# Minibinder mutations against a cyclic nucleotide-binding domain protein

The target was a cyclic nucleotide-binding domain-containing protein from Actinomycetota.

Target sequence: MRLRKDAKIEMLRRVPLFKECTKQQFQSIASVADELDWPQGRPIARQGESGREFVIIVEGSTDVTIDSKKVGSLGAGDFFGEMSLLTHQPRIATVTPMSPLRVLVITERAFSGLLRSDSAIQSKVLAAVAARAAANEAILGQQ

Starting binder: MESLKDIEERFRRLLRRFPNVFKWFENPEVYEKFFEILSSAFPEEYREFFRRIFEEFYRKYGR

Structure prediction before any mutation:
């Protein structure tokens, strides 16, 4: 059990979202994160479905599609599912692995618990959401 | 080229995508950081104007 938790912490240290987390914050995240392997070609999130998991990609790459059109990609260190968890809306996109994936999955309940109990983790997650939104607006504003 | 009215509407449209996020701002530092990052995609000279809009949304959708 302790070795698996330590392995999860090492995976989390490679995720930019959590770059400056303390050891105790990593332990808190690792205690509620489940490691999962996911096959190439099988969607891990489907547009329109009620996904309630926060997913961190540790290894592998994915295509992101909306209405069957590619709108981006996610790879190691990226995450998804934050919008469904924070807005309680259906998945807005389909995420399809282009390689075998290794991911860490956190349930909605556990994720909400982390955010309520640790304001520094909350700050990091909400800042990442804001940065993603701001980057998209900056691209549009350049047109 | 973009008028203040157009910029305001873009900012309001952006905030309307995240109504439930405002319920998570229990810590003033998190509130300020989220606003600072989000507003960085918009002209700096209107920062206080956008802050008032952001406060309006927080009052409407926050705790």
């Amino acid at each position: 059990m302790r070795l698996r938790k330590d392995a999860k912490i090492e995976m989390l240290r490679r995720v930019p979202l959590f770059k400056e987390c303390t050891k105790q914050q990593f332990q808190s995240i690792a205690s509620v994160a489940d490691e999962l392997d996911w096959p190439q070609g099988r969607p891990i999130a489907r547009q329109g479905e009620s996904g309630r998991e926060f997913v961190i990609i540790v290894e592998g790459s994915t295509d992101v599609t909306i209405d069957s059109k590619k709108v981006g990609s996610l790879g190691a260190g990226d995450f998804f599912g934050e919008m469904s968890l924070l807005t309680h809306q259906p998945r807005i996109a389909t995420v399809t692995p282009m390689s075998p994936l290794r991911v860490l999955v956190i349930t909605e309940r556990a994720f909400s618990g982390l955010l309520r109990s640790d304001s520094a983790i909350q700050s990091k997650v909400l800042a990442a959401v804001a940065a993603r939104a701001a980057a998209n607006e900056a691209i549009l504003g350049q047109q | 080229m973009e008028s203040l009215k157009d910029i305001e509407e873009r900012f309001r449209r952006l905030l309307r995508r995240f109504p439930n996020v405002f319920k998570w701002f229990e810590n003033p530092e998190v509130y300020e950081k989220f606003f600072e990052i989000l507003s960085s995609a918009f002209p700096e000279e209107y920062r206080e104007f956008f802050r008032r809009i952001f406060e309006e949304f927080y009052r409407k959708y926050g705790r």

All structures and effects on binding below were computed rather than measured, and may be mistaken.

## The first helix and its neighbours

Round 1 introduced F18L in the binder's first helix, where F18 had rested against target M83 and A133. The mutation was expected to enhance affinity and became the running best. L18 kept only the A133 contact, while binder L14 reached A133 and V21 reached target T87. The salt bridge to target E137 passed from binder R10 to R13, and binder F42 lost touch with E137. The smaller side chain may have let the helix settle differently.

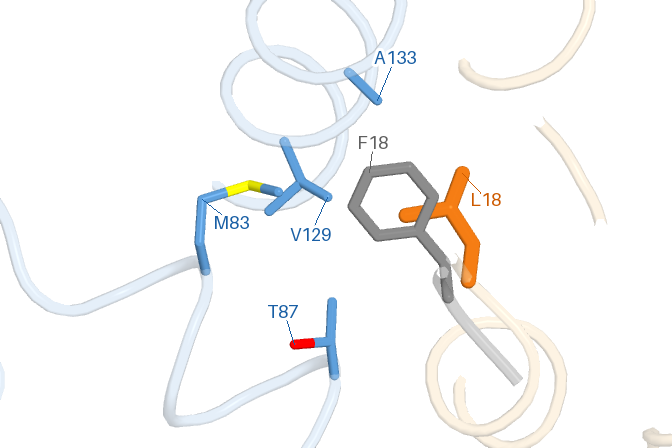
F18L near target M83, T87, V129 and A133, with the old side chain gray, the new one orange and target residues blue. Each close-up shows one of several predicted models, with close polar atoms joined by dashes; only those that persist from model to model count as bonds in the text.

Round 2 combined N20D and R47K. N20 had touched target T87 and H88 and hydrogen-bonded to the T87 backbone, whereas R47 had no lasting target contact. The pair was predicted to be advantageous and was kept. D20 hydrogen-bonded to H88, and K47 stayed clear of the target. Binder R17 also gained target L140, while L14 lost A133. A carboxylate is a good partner for histidine, which makes N20D the likelier cause, although it was not tested alone.

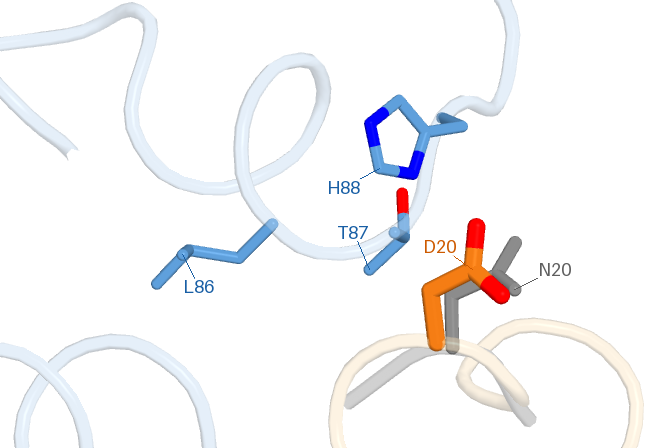
N20D beside target L86, T87 and H88.

Round 3 applied R10Y, L14Y, L18F and F34P. On the target, R10 had grazed E137, L14 had packed against E137, L18 against A133, and F34 against L126, V129 and A130. The set was predicted to be severely damaging, and no reliable complex emerged. Proline probably disrupted the second helix while removing a large hydrophobic side chain, but the other mutations could have contributed.

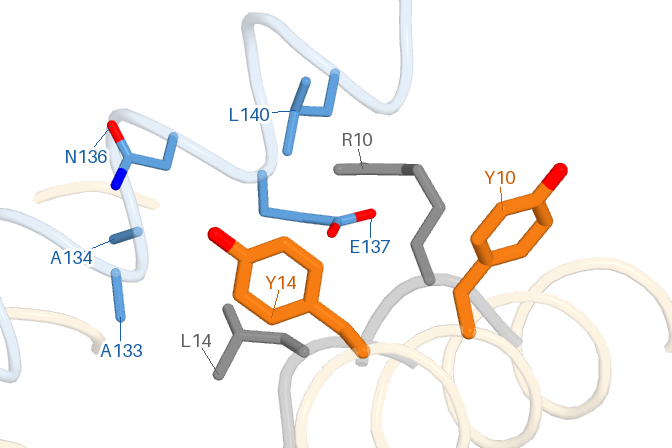
L14Y and R10Y near target A133, A134 and E137, with the variant laid onto the earlier design's pose.

In round 4, L18I and F34M replaced the residues covering target A133 and the L126, V129 and A130 patch, respectively. A large reduction in affinity was expected, and the binder could not be placed with confidence. Both mutations preserved hydrophobicity, so shape may have mattered: isoleucine branches close to the backbone, and methionine lacks a flat ring.

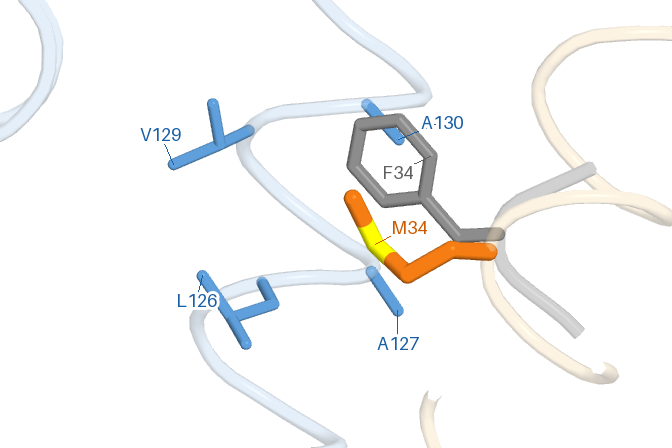
F34M near target L126, A127, V129 and A130.

Round 5 tested V21W alone. V21 had nestled against target L86 and T87, with a hydrogen bond between its backbone and that of L86. The prediction was that this mutation would be highly damaging. No dependable binding position was found, probably because tryptophan was too large for a site where the backbones ran so close.

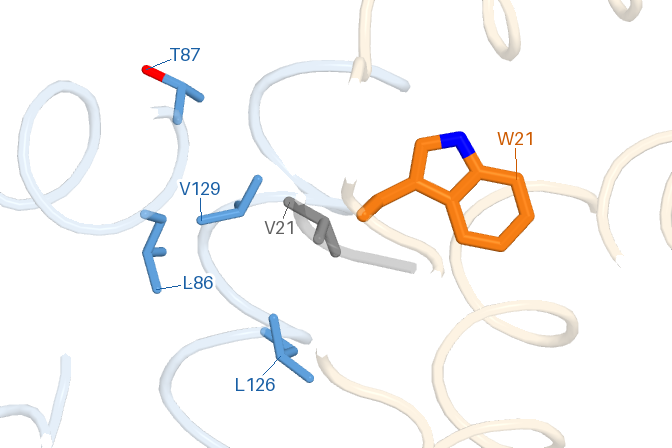
V21W near target L86, T87, L126 and V129.

## The start of the second helix

Round 6 made K33Q, where the lysine had lain against target A127. Affinity was expected to be enhanced, and the mutation joined the running best. Q33 formed a hydrogen bond with target S123, although binder R17 lost its contact with L140. A neutral amide paired with serine may have suited this spot better than a charged side chain beside alanine.

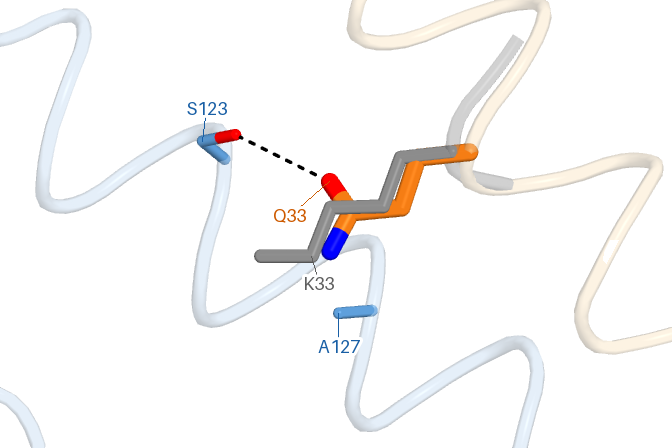
K33Q beside target S123 and A127.

In round 7, V30L lengthened a side chain that had touched target S123 and L126. It was expected to reduce affinity sharply. L30 kept both partners and added target Q122, but the backbone hydrogen bond between binder V21 and target L86 disappeared. In this version of the binder, the extra bulk may have shifted the first helix.

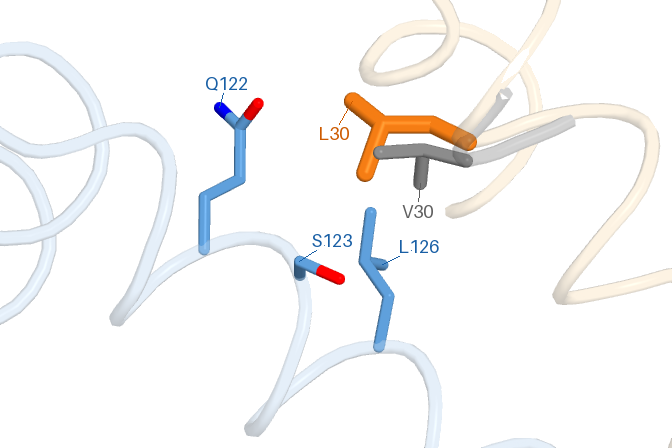
V30L beside target Q122, S123 and L126.

## Along the first helix and the following loop

Round 8 tested R17S at a binder arginine that by then formed a salt bridge with target E137. The mutation was predicted to be damaging. S17 only brushed target T87 and Q89, so a short serine seemingly offered little in exchange for the long side chain and its contact.

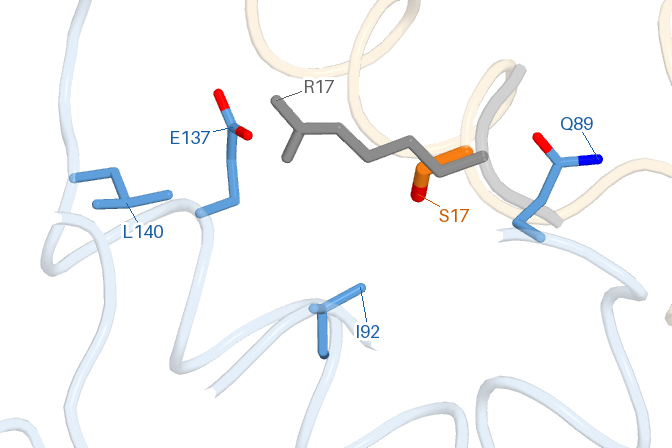
R17S near target Q89, I92, E137 and L140.

Round 9 paired L14F with D20L. L14 had packed against target A133 and E137, and D20 had hydrogen-bonded to H88. Together they were expected to reduce affinity greatly, and the modelled complex was unreliable. Crowding at position 14, loss of the polar partner for H88, or both could have been responsible.

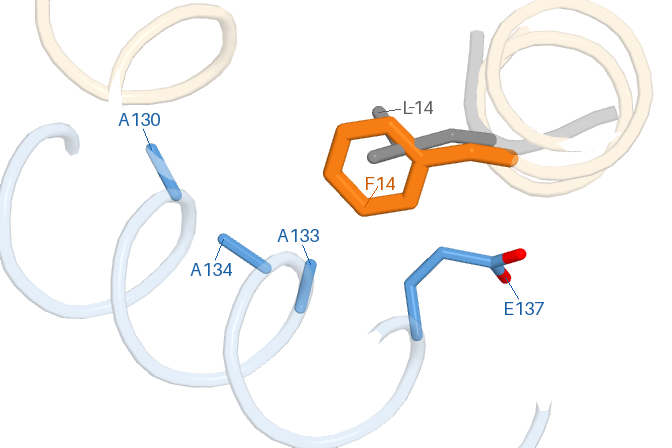
L14F near target A130, A133, A134 and E137.

Round 10 brought I7A and F25L. I7 had made no steady contact with the target, while F25, in the loop after the first helix, had touched target L126. This combination was predicted to be advantageous and was carried forward. A7 remained off the interface, L25 still met L126, and binder V21 gained target V129. A smaller loop residue may have allowed closer packing, though an indirect effect of I7A could not be excluded.

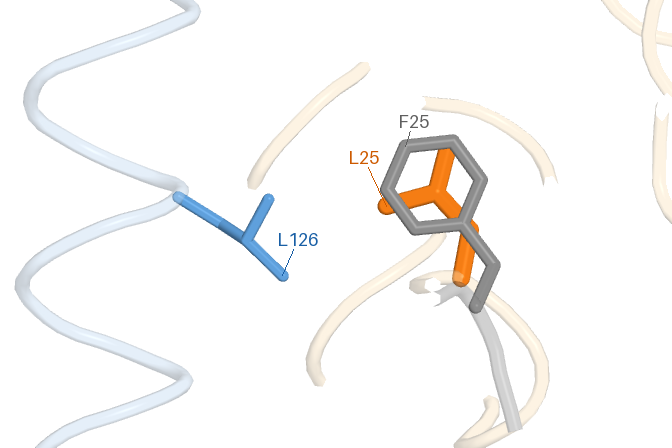
F25L beside target L126.

Round 11 tried V21A, at a valine now in contact with target L86, T87 and V129. Reduced affinity was expected. A21 made a backbone hydrogen bond to L86, and binder Q33 made one to the backbone of target S123, but the valine's packing was gone. With alanine apparently too small and tryptophan too large, the site seemed to select for size.

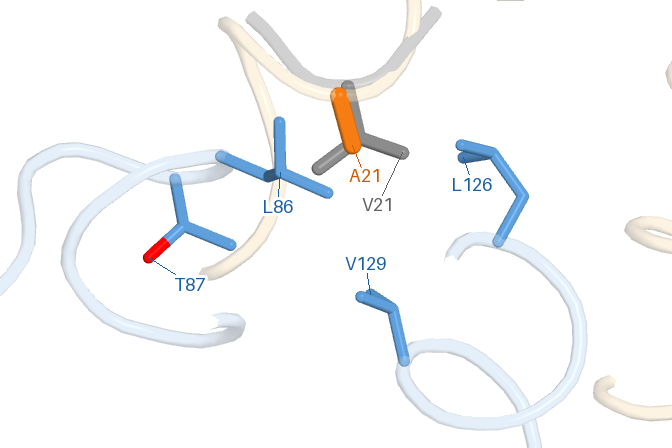
V21A near target L86, T87, L126 and V129.

Round 12 combined D20V and L25M, replacing the hydrogen-bond partner of target H88 and the leucine on target L126. The pair was predicted to be very damaging. V20 lay against L86 and H88 without a hydrogen bond, and M25 had no stable target contact. Binder V21 also lost V129, although A41 gained target A134. The losses probably outweighed the new contacts, but could not be assigned to either mutation.

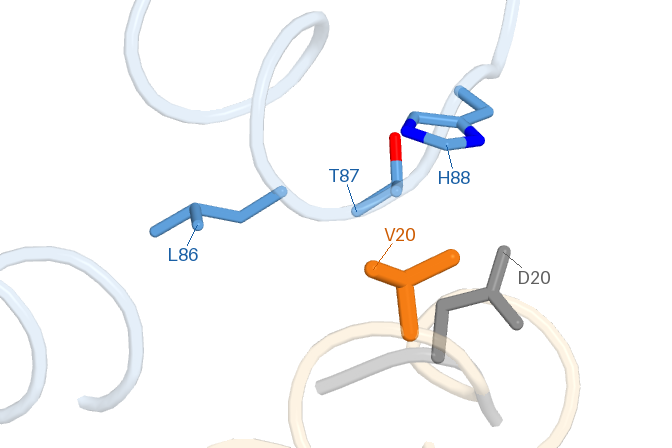
D20V beside target L86, T87 and H88.

## The first helix near target A133 and E137

In round 13, R10K and L14D altered a residue that had skimmed target E137 and one that had packed against A133 and E137. A steep reduction in affinity was expected, with no trustworthy pose. Aspartate would have removed hydrophobic cover and put a negative charge beside E137, making L14D the more plausible cause.

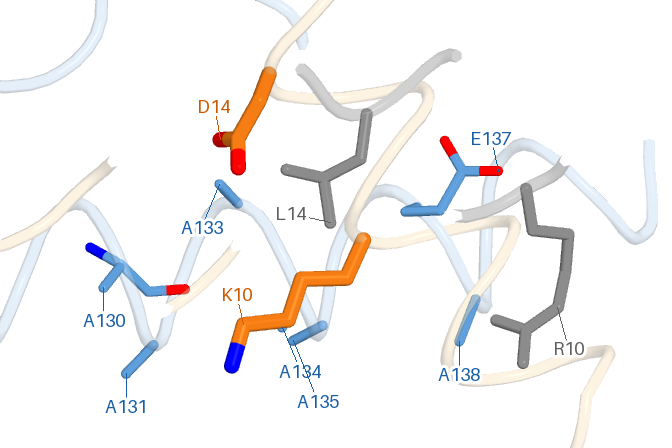
L14D and R10K near target A133, A134 and E137, with the variant laid onto the earlier design's pose.

Round 14 joined R10N to V21F. R10 had only just reached target E137, while V21 had contacted L86, T87 and V129. The combination was predicted to be severely damaging, and the binder's position became uncertain. This agreed with the earlier suggestion that an aromatic ring did not fit at position 21, though R10N may have played a part.

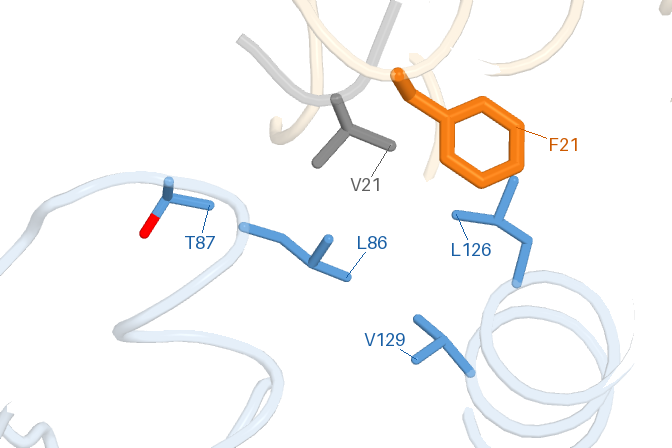
V21F near target L86, T87, L126 and V129.

Round 15 tested R10I and L14F, again replacing the light contact with target E137 and the leucine on A133 and E137. These mutations were expected to reduce affinity substantially and gave no credible complex. Every variant at position 14 had behaved this way, suggesting a preference for leucine, but each had carried at least one other mutation.

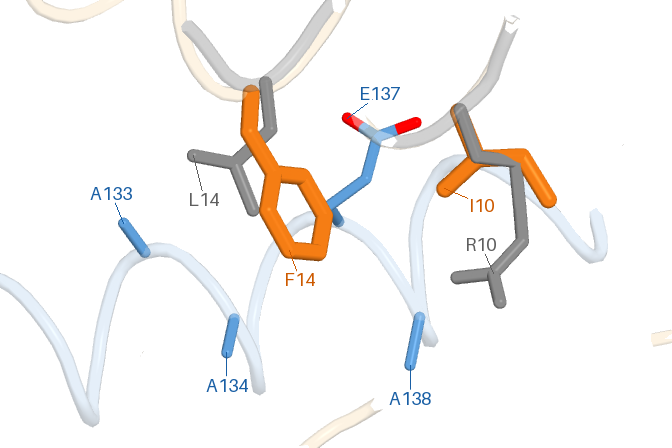
L14F and R10I near target A133, A134, E137 and A138.

## Position 30 and the periphery

Round 16 repeated V30L, at the valine touching target S123 and L126, in a binder that now carried I7A and F25L. It was predicted to be tolerated, with no clear gain, and was not kept. L30 again added target Q122. The smaller residue at position 25 may have made room, although the contacts of L30 did not explain the difference from round 7.

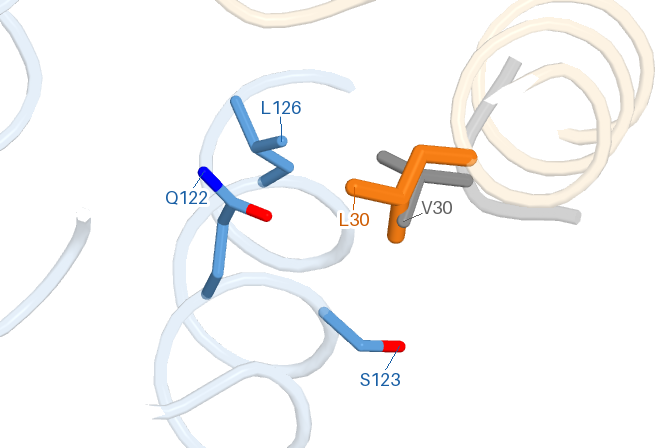
V30L beside target Q122, S123 and L126.

Round 17 made M1S at the binder's N-terminus, which had no persistent target contact. Affinity was expected to be essentially unchanged, and the running best stood. S1 likewise stayed away from the target, which probably explained the neutral result.

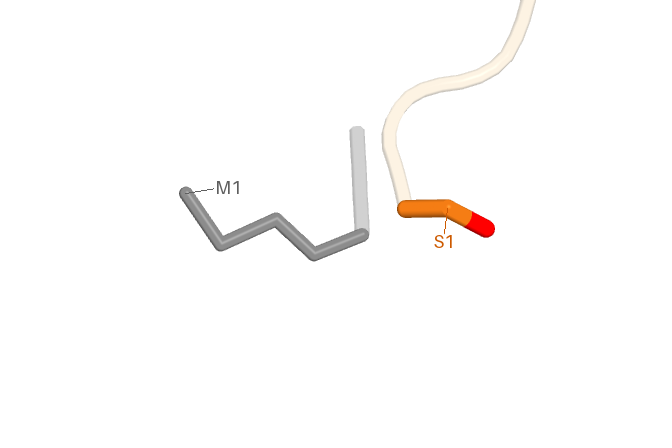
M1S, with no target residue close enough to be drawn.

Round 18 introduced E9R, E32N, F49H and R63Q, all at positions without steady target contacts. The set was predicted to be tolerated but no better, and was not adopted. None of the new residues engaged the target, suggesting that these positions mattered little to the interface.

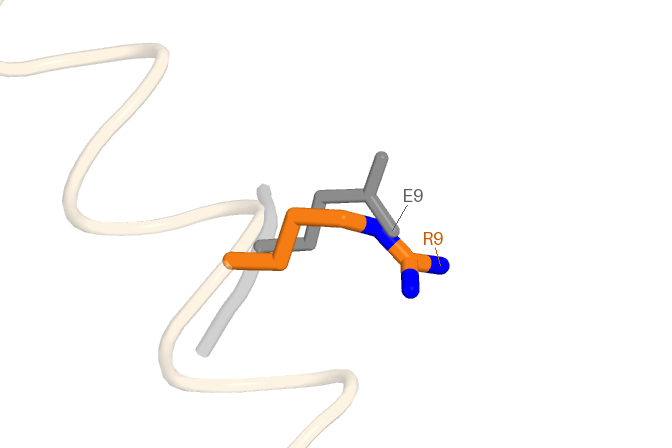
E9R, with no target residue close enough to be drawn.

Round 19 combined R17M, P19R, E44P and E45Q. R17 had formed a salt bridge with target E137, and the other three had no regular target partner. The set was expected to enhance affinity and was retained. M17 lightly touched target M83, T87, Q89 and A133, R19 grazed Q89, and P44 and Q45 stayed off the interface. Binder R10 now packed against E137 and formed a salt bridge with it, and A41 met target A134. Unlike serine in round 8, methionine kept a long side chain at position 17, and removing P19 may have steadied the helix. No single mutation could be credited.

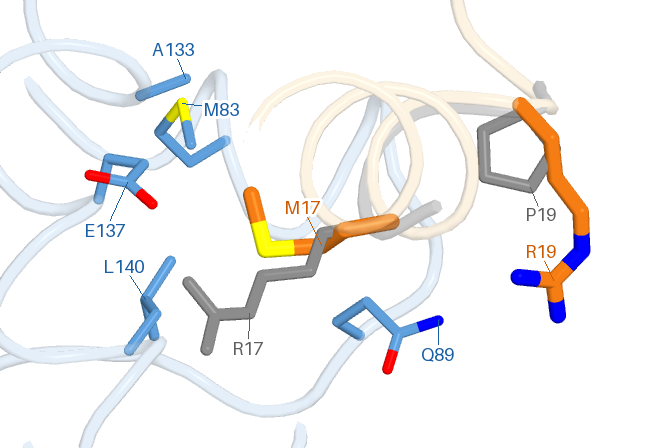
R17M and P19R near target M83, Q89, A133 and E137.

## The final interface

The design from round 19 was the best overall, carrying I7A, R17M, F18L, P19R, N20D, F25L, K33Q, E44P, E45Q and R47K. Its modelled interface was confident, and its predicted affinity was far above that of the starting binder.

Final binder: MESLKDAEERFRRLLRMLRDVFKWLENPEVYEQFFEILSSAFPPQYKEFFRRIFEEFYRKYGR

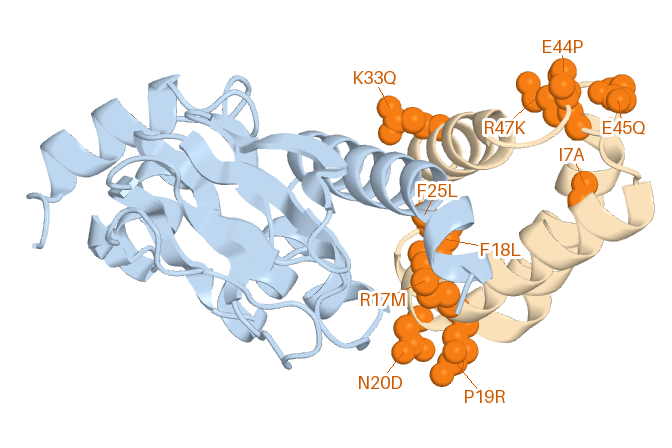
The whole final complex, with the target pale blue, the binder pale orange and side chains that differ from the start as orange spheres.

The predictions favored a closely fitted hydrophobic face on the binder's first two helices. L14 and L18 covered target A133, V21 met L86 and T87, and W24 lay against L86, L115, R116 and L126. Binder V30, F34, I37, L38 and A41 followed the target helix from S123 to A134. Valine was preferred at position 21 and leucine over phenylalanine at 18, whereas W24, I37, L38 and A41 were never varied.

Around this face, the predictions favored specific polar partners: binder D20 for target H88, Q33 for S123, and arginines such as R10 and R13 for E137. They disfavored aromatic residues or alanine at binder position 21 and serine at 17, while leucine at 30 was at best neutral. Combined mutations also argued, less directly, against aromatic or acidic residues at 14, hydrophobic residues at 20, and replacing F34.